Biochemist: The target is an HNH endonuclease family protein from Campylobacter.

Target sequence: MNESFPAKQNIPSFENFLEVSRIFDSRKTKYILFLYAYVYDDFKQVIDSGSLEVEHILPKQWQNANFNEWDEQSHFEYLENIGNKILLPKKSNIKCIDNFFAKKQIEYSNSNNANLKEVLDLSKRTKNIWTKEDIDNRAQAIYSKMVEFLQG

Starting minibinder: MEIEKLSEDLLELFLGFVGADDETQSFIRFFVLVSKRFFKEIFKKEDDSDEGEKELDELSEEMRKILEKK

Structure prediction before any mutation:
Amino acid sequence: MNESFPAKQNIPSFENFLEVSRIFDSRKTKYILFLYAYVYDDFKQVIDSGSLEVEHILPKQWQNANFNEWDEQSHFEYLENIGNKILLPKKSNIKCIDNFFAKKQIEYSNSNNANLKEVLDLSKRTKNIWTKEDIDNRAQAIYSKMVEFLQG
Amino acid sequence: MEIEKLSEDLLELFLGFVGADDETQSFIRFFVLVSKRFFKEIFKKEDDSDEGEKELDELSEEMRKILEKK
Repeated sequence: MNESFPAKQNIPSFENFLEVSRIFDSRKTKYILFLYAYVYDDFKQVIDSGSLEVEHILPKQWQNANFNEWDEQSHFEYLENIGNKILLPKKSNIKCIDNFFAKKQIEYSNSNNANLKEVLDLSKRTKNIWTKEDIDNRAQAIYSKMVEFLQG
Repeated sequence: MEIEKLSEDLLELFLGFVGADDETQSFIRFFVLVSKRFFKEIFKKEDDSDEGEKELDELSEEMRKILEKK
């Protein structure tokens, strides 16, 4: 194996990362999020890919987004941002439906999610609204941690 | 762990590299490299280094074949 790996020329800009990840289909998105789920918790727990779905943390109907920062246009701009997406067991994803964040936090705490540290951390946060800043920060965190993981 | 499925998912992602614009190629190249490091980490934790090295070699060969058809 080449000891000079990773090569710096192979690191996209953050803007490029956001634009390309937004247009990926479900299979590609699940794969990226699966890698991140391991990187997030430093490979501490085995994650079973077989029953995971892409959960939209910001609800798909903008009226359910708890209003403070959201109108129809800004909701549209953020809904498919990778920072708004997380892997969740199918049972929990179905129970979340299109609920607002505080109600989703109850389901995120379900024992079915015990091996998904990102989901448990969302369930435990005292901030019970999900904002544009939260999505932006998560997208940046995904990008930054994947770059750090590669550079190791 | 479903290593074969993950390898298939990675190859599916890499198929999008051929003929893509520069931005998409940069993104896919990045995640190919991330995936190679990911597989090394998984195989190390599973104490399955011989099978892991073989899987990485096969994956690298498949990617090379895809690039050579370009």

Structural biologist: Every structure and binding outcome here is predicted, with no affinity measurements behind it.

Biochemist: What do V34F and R37H do to the binder?

Structural biologist: The mutant ranks far worse. Both original residues, on helix 2, rest against the target's F149 and L150, and the mutant cannot be placed reliably. A phenylalanine may crowd a spot that fits valine, but the histidine could also contribute.

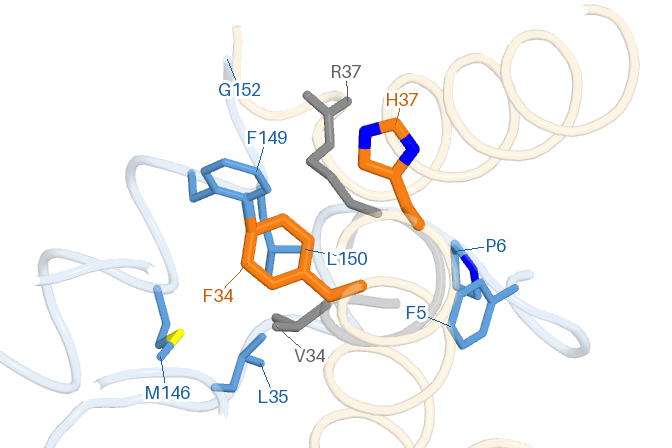
V34F and R37H near target F149 and L150, with old side chains gray, new ones orange and target residues blue. Only one of the repeated predictions is pictured each time, with dashes for its possible hydrogen bonds; only those that persist from model to model count as bonds in the text.

Biochemist: Back on the starting design, what about F31R and F38T?

Structural biologist: They are predicted to weaken binding greatly. In the parent, binder F31 meets the target's F17, I32, L35 and M146, while binder F38 nestles among its F34, L35, Y38, F43 and F149. The mutant's position is uncertain, but a charge and a small polar group seem poor matches for such oily surroundings.

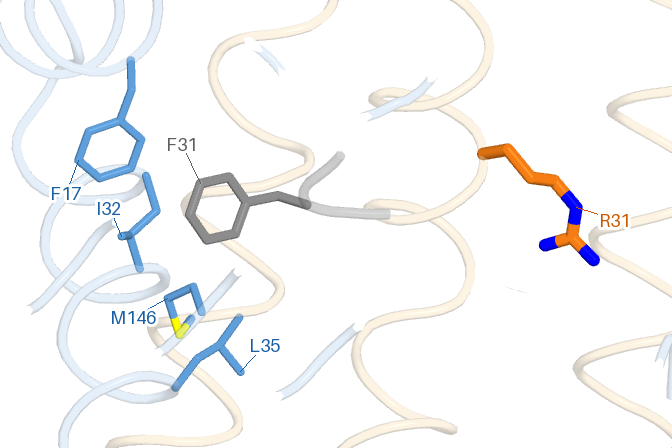
F31R laid onto the parent's pose, with target F17, I32, L35 and M146.

Biochemist: And L6Q with E23R?

Structural biologist: That scores far below the parent. L6, on helix 1, lies against the target's Y31 and F34, and glutamine loses hold of both. R23 stays beside target N16 and forms a salt bridge with target E19, but lacks the glutamate's backbone hydrogen bond to N16. The lost hydrophobic packing may outweigh the new charge pair.

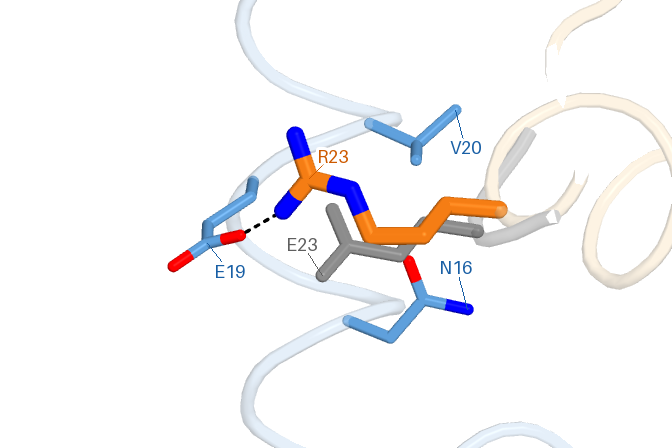
E23R with target N16, E19 and V20.

Biochemist: How do L33M and F38Y fare?

Structural biologist: By the model, this mutant is much less likely to bind. Binder L33 originally leans on target L150, and F38 occupies that largely aromatic cluster. Tyrosine's hydroxyl could be awkward to bury there, though without a dependable pose or separate mutants that remains a guess.

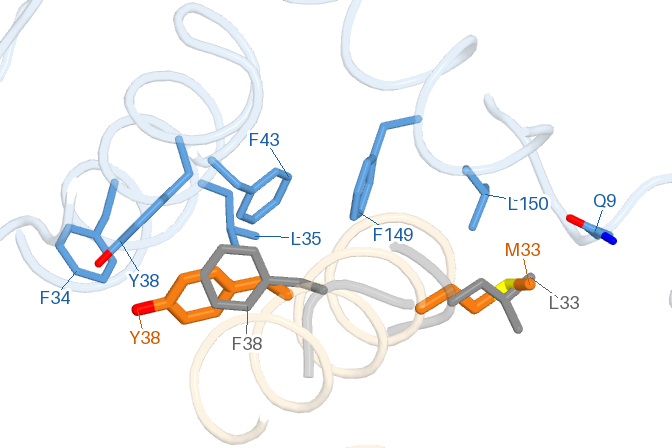
F38Y and L33M with target residues including F34, Y38, F43, F149 and L150.

Biochemist: What happens with L33A and R37K?

Structural biologist: The ranking is far worse. Alanine still touches target L150, and lysine keeps the arginine's contacts with target F149 and L150 while adding a hydrogen bond to the F149 backbone. These contacts don't explain the drop.

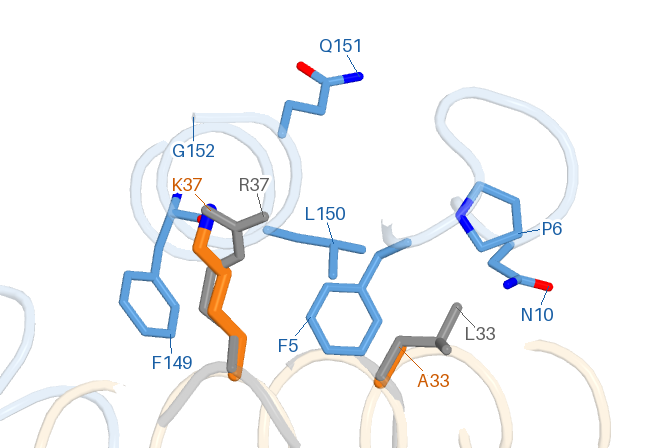
R37K and L33A with target residues including F149 and L150.

Biochemist: What about F27V with L33E?

Structural biologist: This pair is predicted to strengthen binding, and becomes the parent. Binder F27 spans the target's F17, V20, S21, F24 and I32, whereas valine sits against P12, N16 and V20. E33 keeps target L150 and reaches N10. Nearby, binder I28 picks up target F24 and binder F30 gains N10 and F17, although binder F31 loses L35 and M146. A smaller residue at 27 may let helix 2 settle differently, but neither mutation can take sole credit.

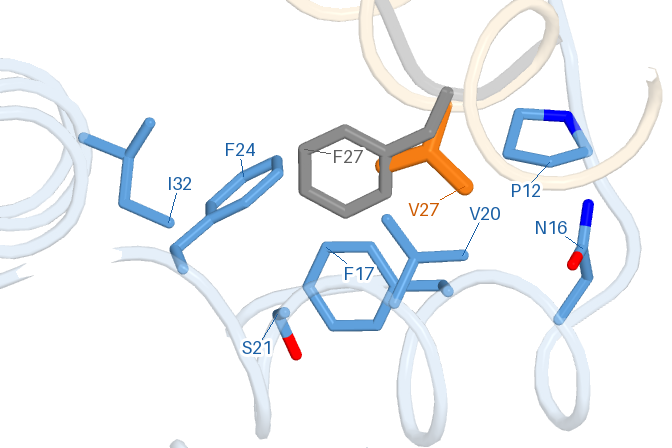
F27V with target residues including P12, N16, F17, V20 and F24.

Biochemist: On that parent, what do E23N and E55V give?

Structural biologist: The mutant scores above it, so both mutations carry forward. In the parent, E23 merely rests against target N16; asparagine adds a hydrogen bond, as neighboring amides readily can. Position 55, on helix 3, has no lasting target contact either way, and binder F30 lets go of target N10. The hydrogen bond is a plausible cause, though V55 could act through the binder's own fold.

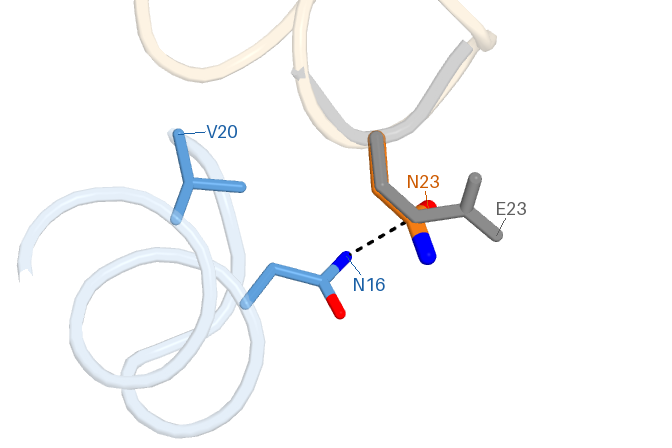
E23N with target N16 and V20.

Biochemist: How about L10V and F38M?

Structural biologist: Predicted binding is much weaker. V10 still meets target Y31, as leucine does. M38 retains most of the phenylalanine's partners but misses target Y38, and binder L6 slips off target Y31. Hydrophobic character alone may not be enough at 38, although the shorter residue at 10 could matter too.

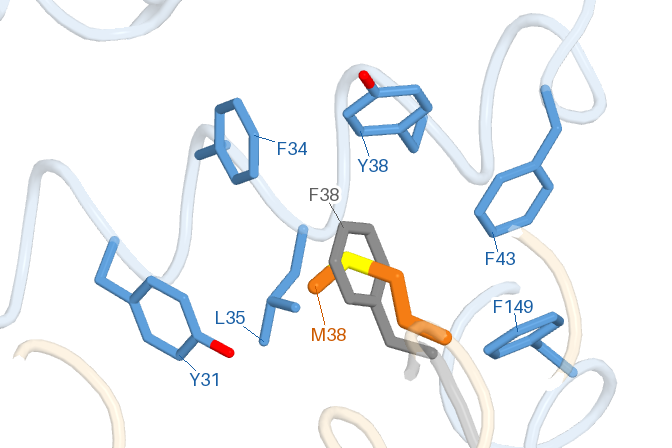
F38M with target Y31, F34, L35, Y38, F43 and F149.

Biochemist: And D9R with S35T?

Structural biologist: They rank far worse than the parent. Binder D9 forms a salt bridge with target R27; arginine keeps the packing against target Y31 but loses that bridge, bringing a positive charge near another. T35 preserves the serine's hydrogen bond to target Y31 and adds packing, so the charge reversal is the likelier culprit.

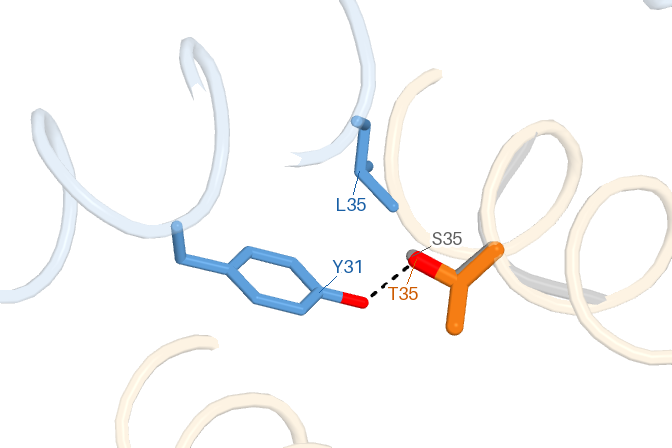
S35T with target Y31 and L35.

Biochemist: What comes of R37K with E41K?

Structural biologist: The ranking is about level, and the parent stays. Where R37 just rests on target F149, lysine also hydrogen bonds to the target's backbone at F149, L150 and G152. K41 remains on target F43 and gains a salt bridge with D42, while binder F30 loses target F17. Exposed polar bonds compete with water, which may be why they bring no net benefit.

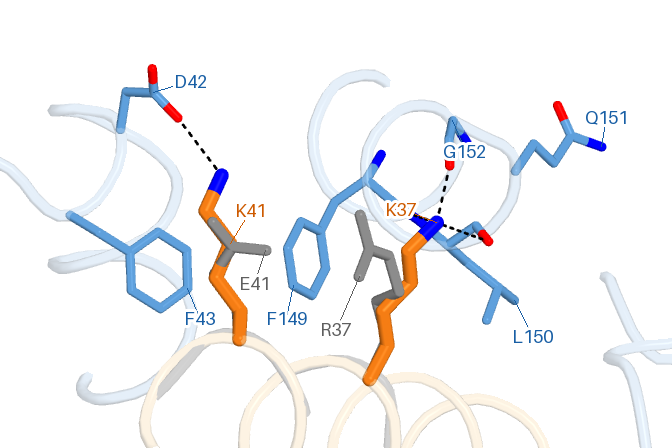
R37K and E41K with target residues including D42, F43, F149, L150 and G152.

Biochemist: Suppose E41K is paired with E46Y instead?

Structural biologist: That scores below the parent. K41 again pairs with target D42. Binder E46 has no persistent target partner, whereas tyrosine hydrogen bonds to the backbone of target F43 and touches target V46. The added contacts don't account for the decline, though the previous mutant points tentatively to the tyrosine.

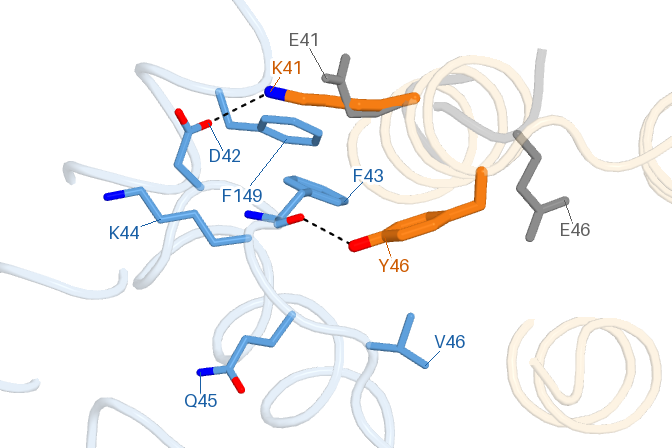
E41K and E46Y with target residues including D42, F43 and V46.

Biochemist: And E46Y with V34A?

Structural biologist: The model makes this one far less likely to bind. Binder V34 sits against target F149, but alanine only grazes M146, F149 and L150. Y46 again bonds to the target's F43 backbone, and the whole binder shifts, with L6 leaving target Y31. Since V34F also belongs to a much poorer mutant, this spot may need a medium-sized side chain.

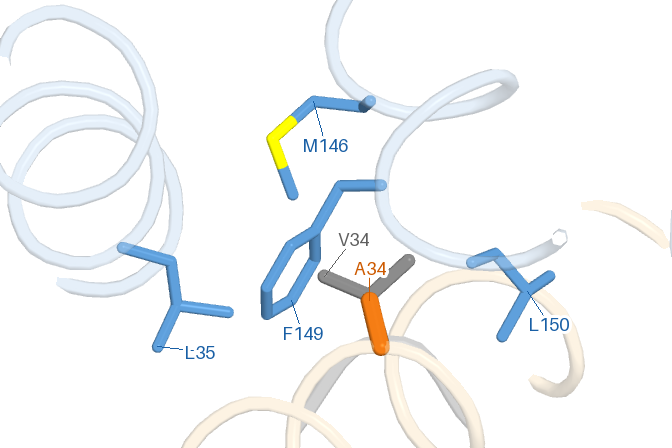
V34A with target L35, M146, F149 and L150.

Biochemist: What do F31V and V55I do?

Structural biologist: They leave predicted binding essentially unchanged and are not kept. Binder F31 contacts the target's F17, F24 and I32; valine touches its Y31 and I32. Binder V27 takes up F17 and F24, perhaps compensating, while binder L13 loses target F24 and Y31. Position 55 stays off the interface. A ring therefore seems dispensable at 31, at least with a hydrophobic replacement.

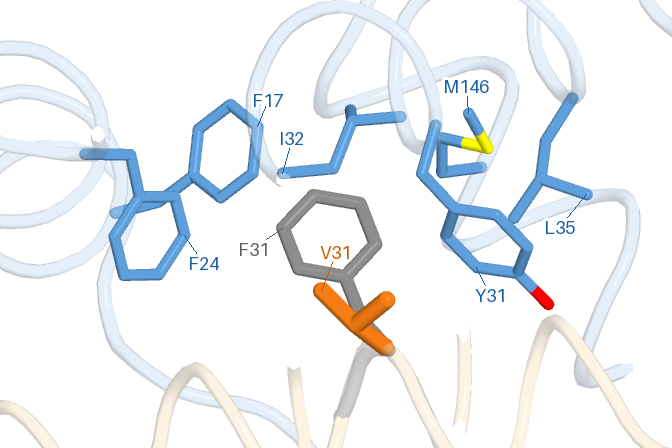
F31V with target residues including F17, F24, Y31 and I32.

Biochemist: What about E8D and L13N?

Structural biologist: The mutant scores far below the parent. Binder E8 has a backbone hydrogen bond to target R27, and L13 lies against the target's F24, K28 and Y31. Neither replacement holds any contact, and the binder moves, bringing its F14 onto target R27, K28 and Y31. Trading leucine for a polar amide probably unseats helix 1, though D8 may contribute.

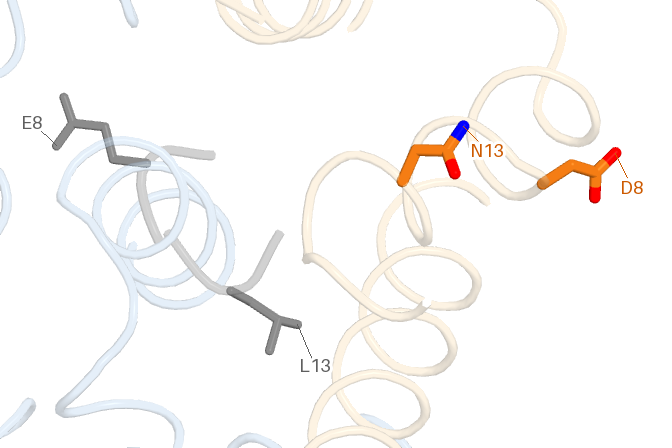
L13N and E8D, with the old binder laid onto the new pose and no target residue close enough to draw.

Biochemist: How do M1L and E2Q compare?

Structural biologist: They rank about the same, so the parent is retained. In the binder's opening loop, M1 only brushes target Y38, while leucine settles against target F34 and Y38. Q2 keeps the hydrogen bond to target S49 and removes a negative charge near target D48. Both look helpful, but a flexible chain end may contribute little.

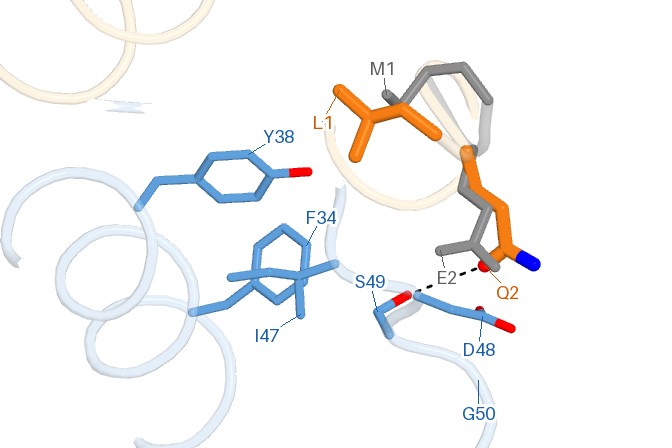
E2Q and M1L with target residues including F34, Y38, D48 and S49.

Biochemist: And L6N with F39Y?

Structural biologist: A large weakening of binding is predicted. Like glutamine earlier, asparagine at 6 loses the leucine's contacts with target Y31 and F34, and binder E2 also loses its bond to target S49. Binder residue 39 hardly reaches target Y31 with either ring, so suspicion falls on the missing leucine.

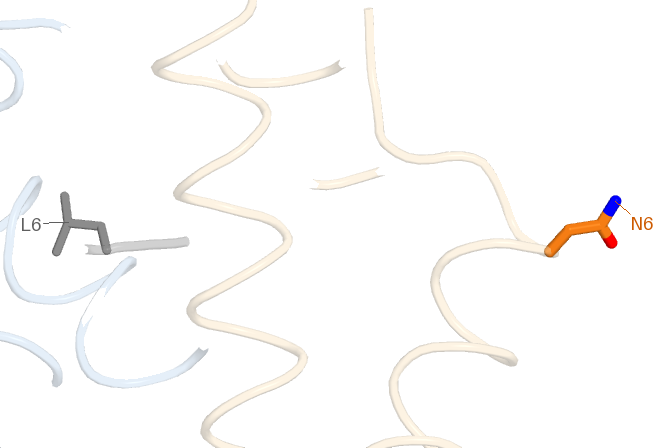
L6N, with the old binder laid onto the new pose and no target residue close enough to draw.

Biochemist: Which design is best overall?

Structural biologist: The one carrying E23N, F27V, L33E and E55V. It ranks far better than the start, and its predicted interface is confident.

Final sequence: MEIEKLSEDLLELFLGFVGADDNTQSVIRFFVEVSKRFFKEIFKKEDDSDEGEKVLDELSEEMRKILEKK

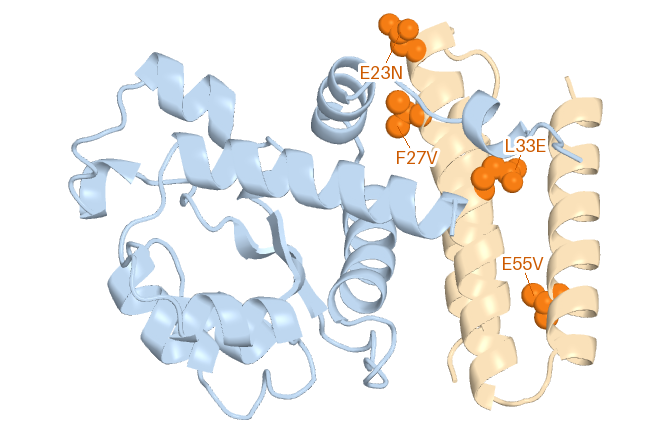
The final complex, with the target pale blue, the binder pale orange and side chains that differ from the start as orange spheres.

Biochemist: So what does this target want from a binder?

Structural biologist: The predictions favor a hydrophobic face built from helices 1 and 2, though paired mutations make individual assignments tentative. On helix 1, that means leucines at 6, 10 and 13 around target Y31, and an acid at 9 facing target R27. On helix 2, F30 covers the target's P12, F17, M146, V147 and L150, V34 fits against its F149, and F38 fills the cluster around its Y38 and F43. Binder position 31 accepts phenylalanine or valine, and S35 hydrogen bonds to target Y31. The model also prefers valine at 27 together with glutamate at 33, and asparagine at 23, beside target N16, together with valine at 55.

The changes to avoid are polar residues at 6 or 13, arginine at 9 or 31, a much larger or smaller residue at 34, replacing F38, and probably tyrosine at 46. Extra salt bridges and hydrogen bonds around 37, 41 and 46 bring no predicted gain, so preserving the hydrophobic fit comes first.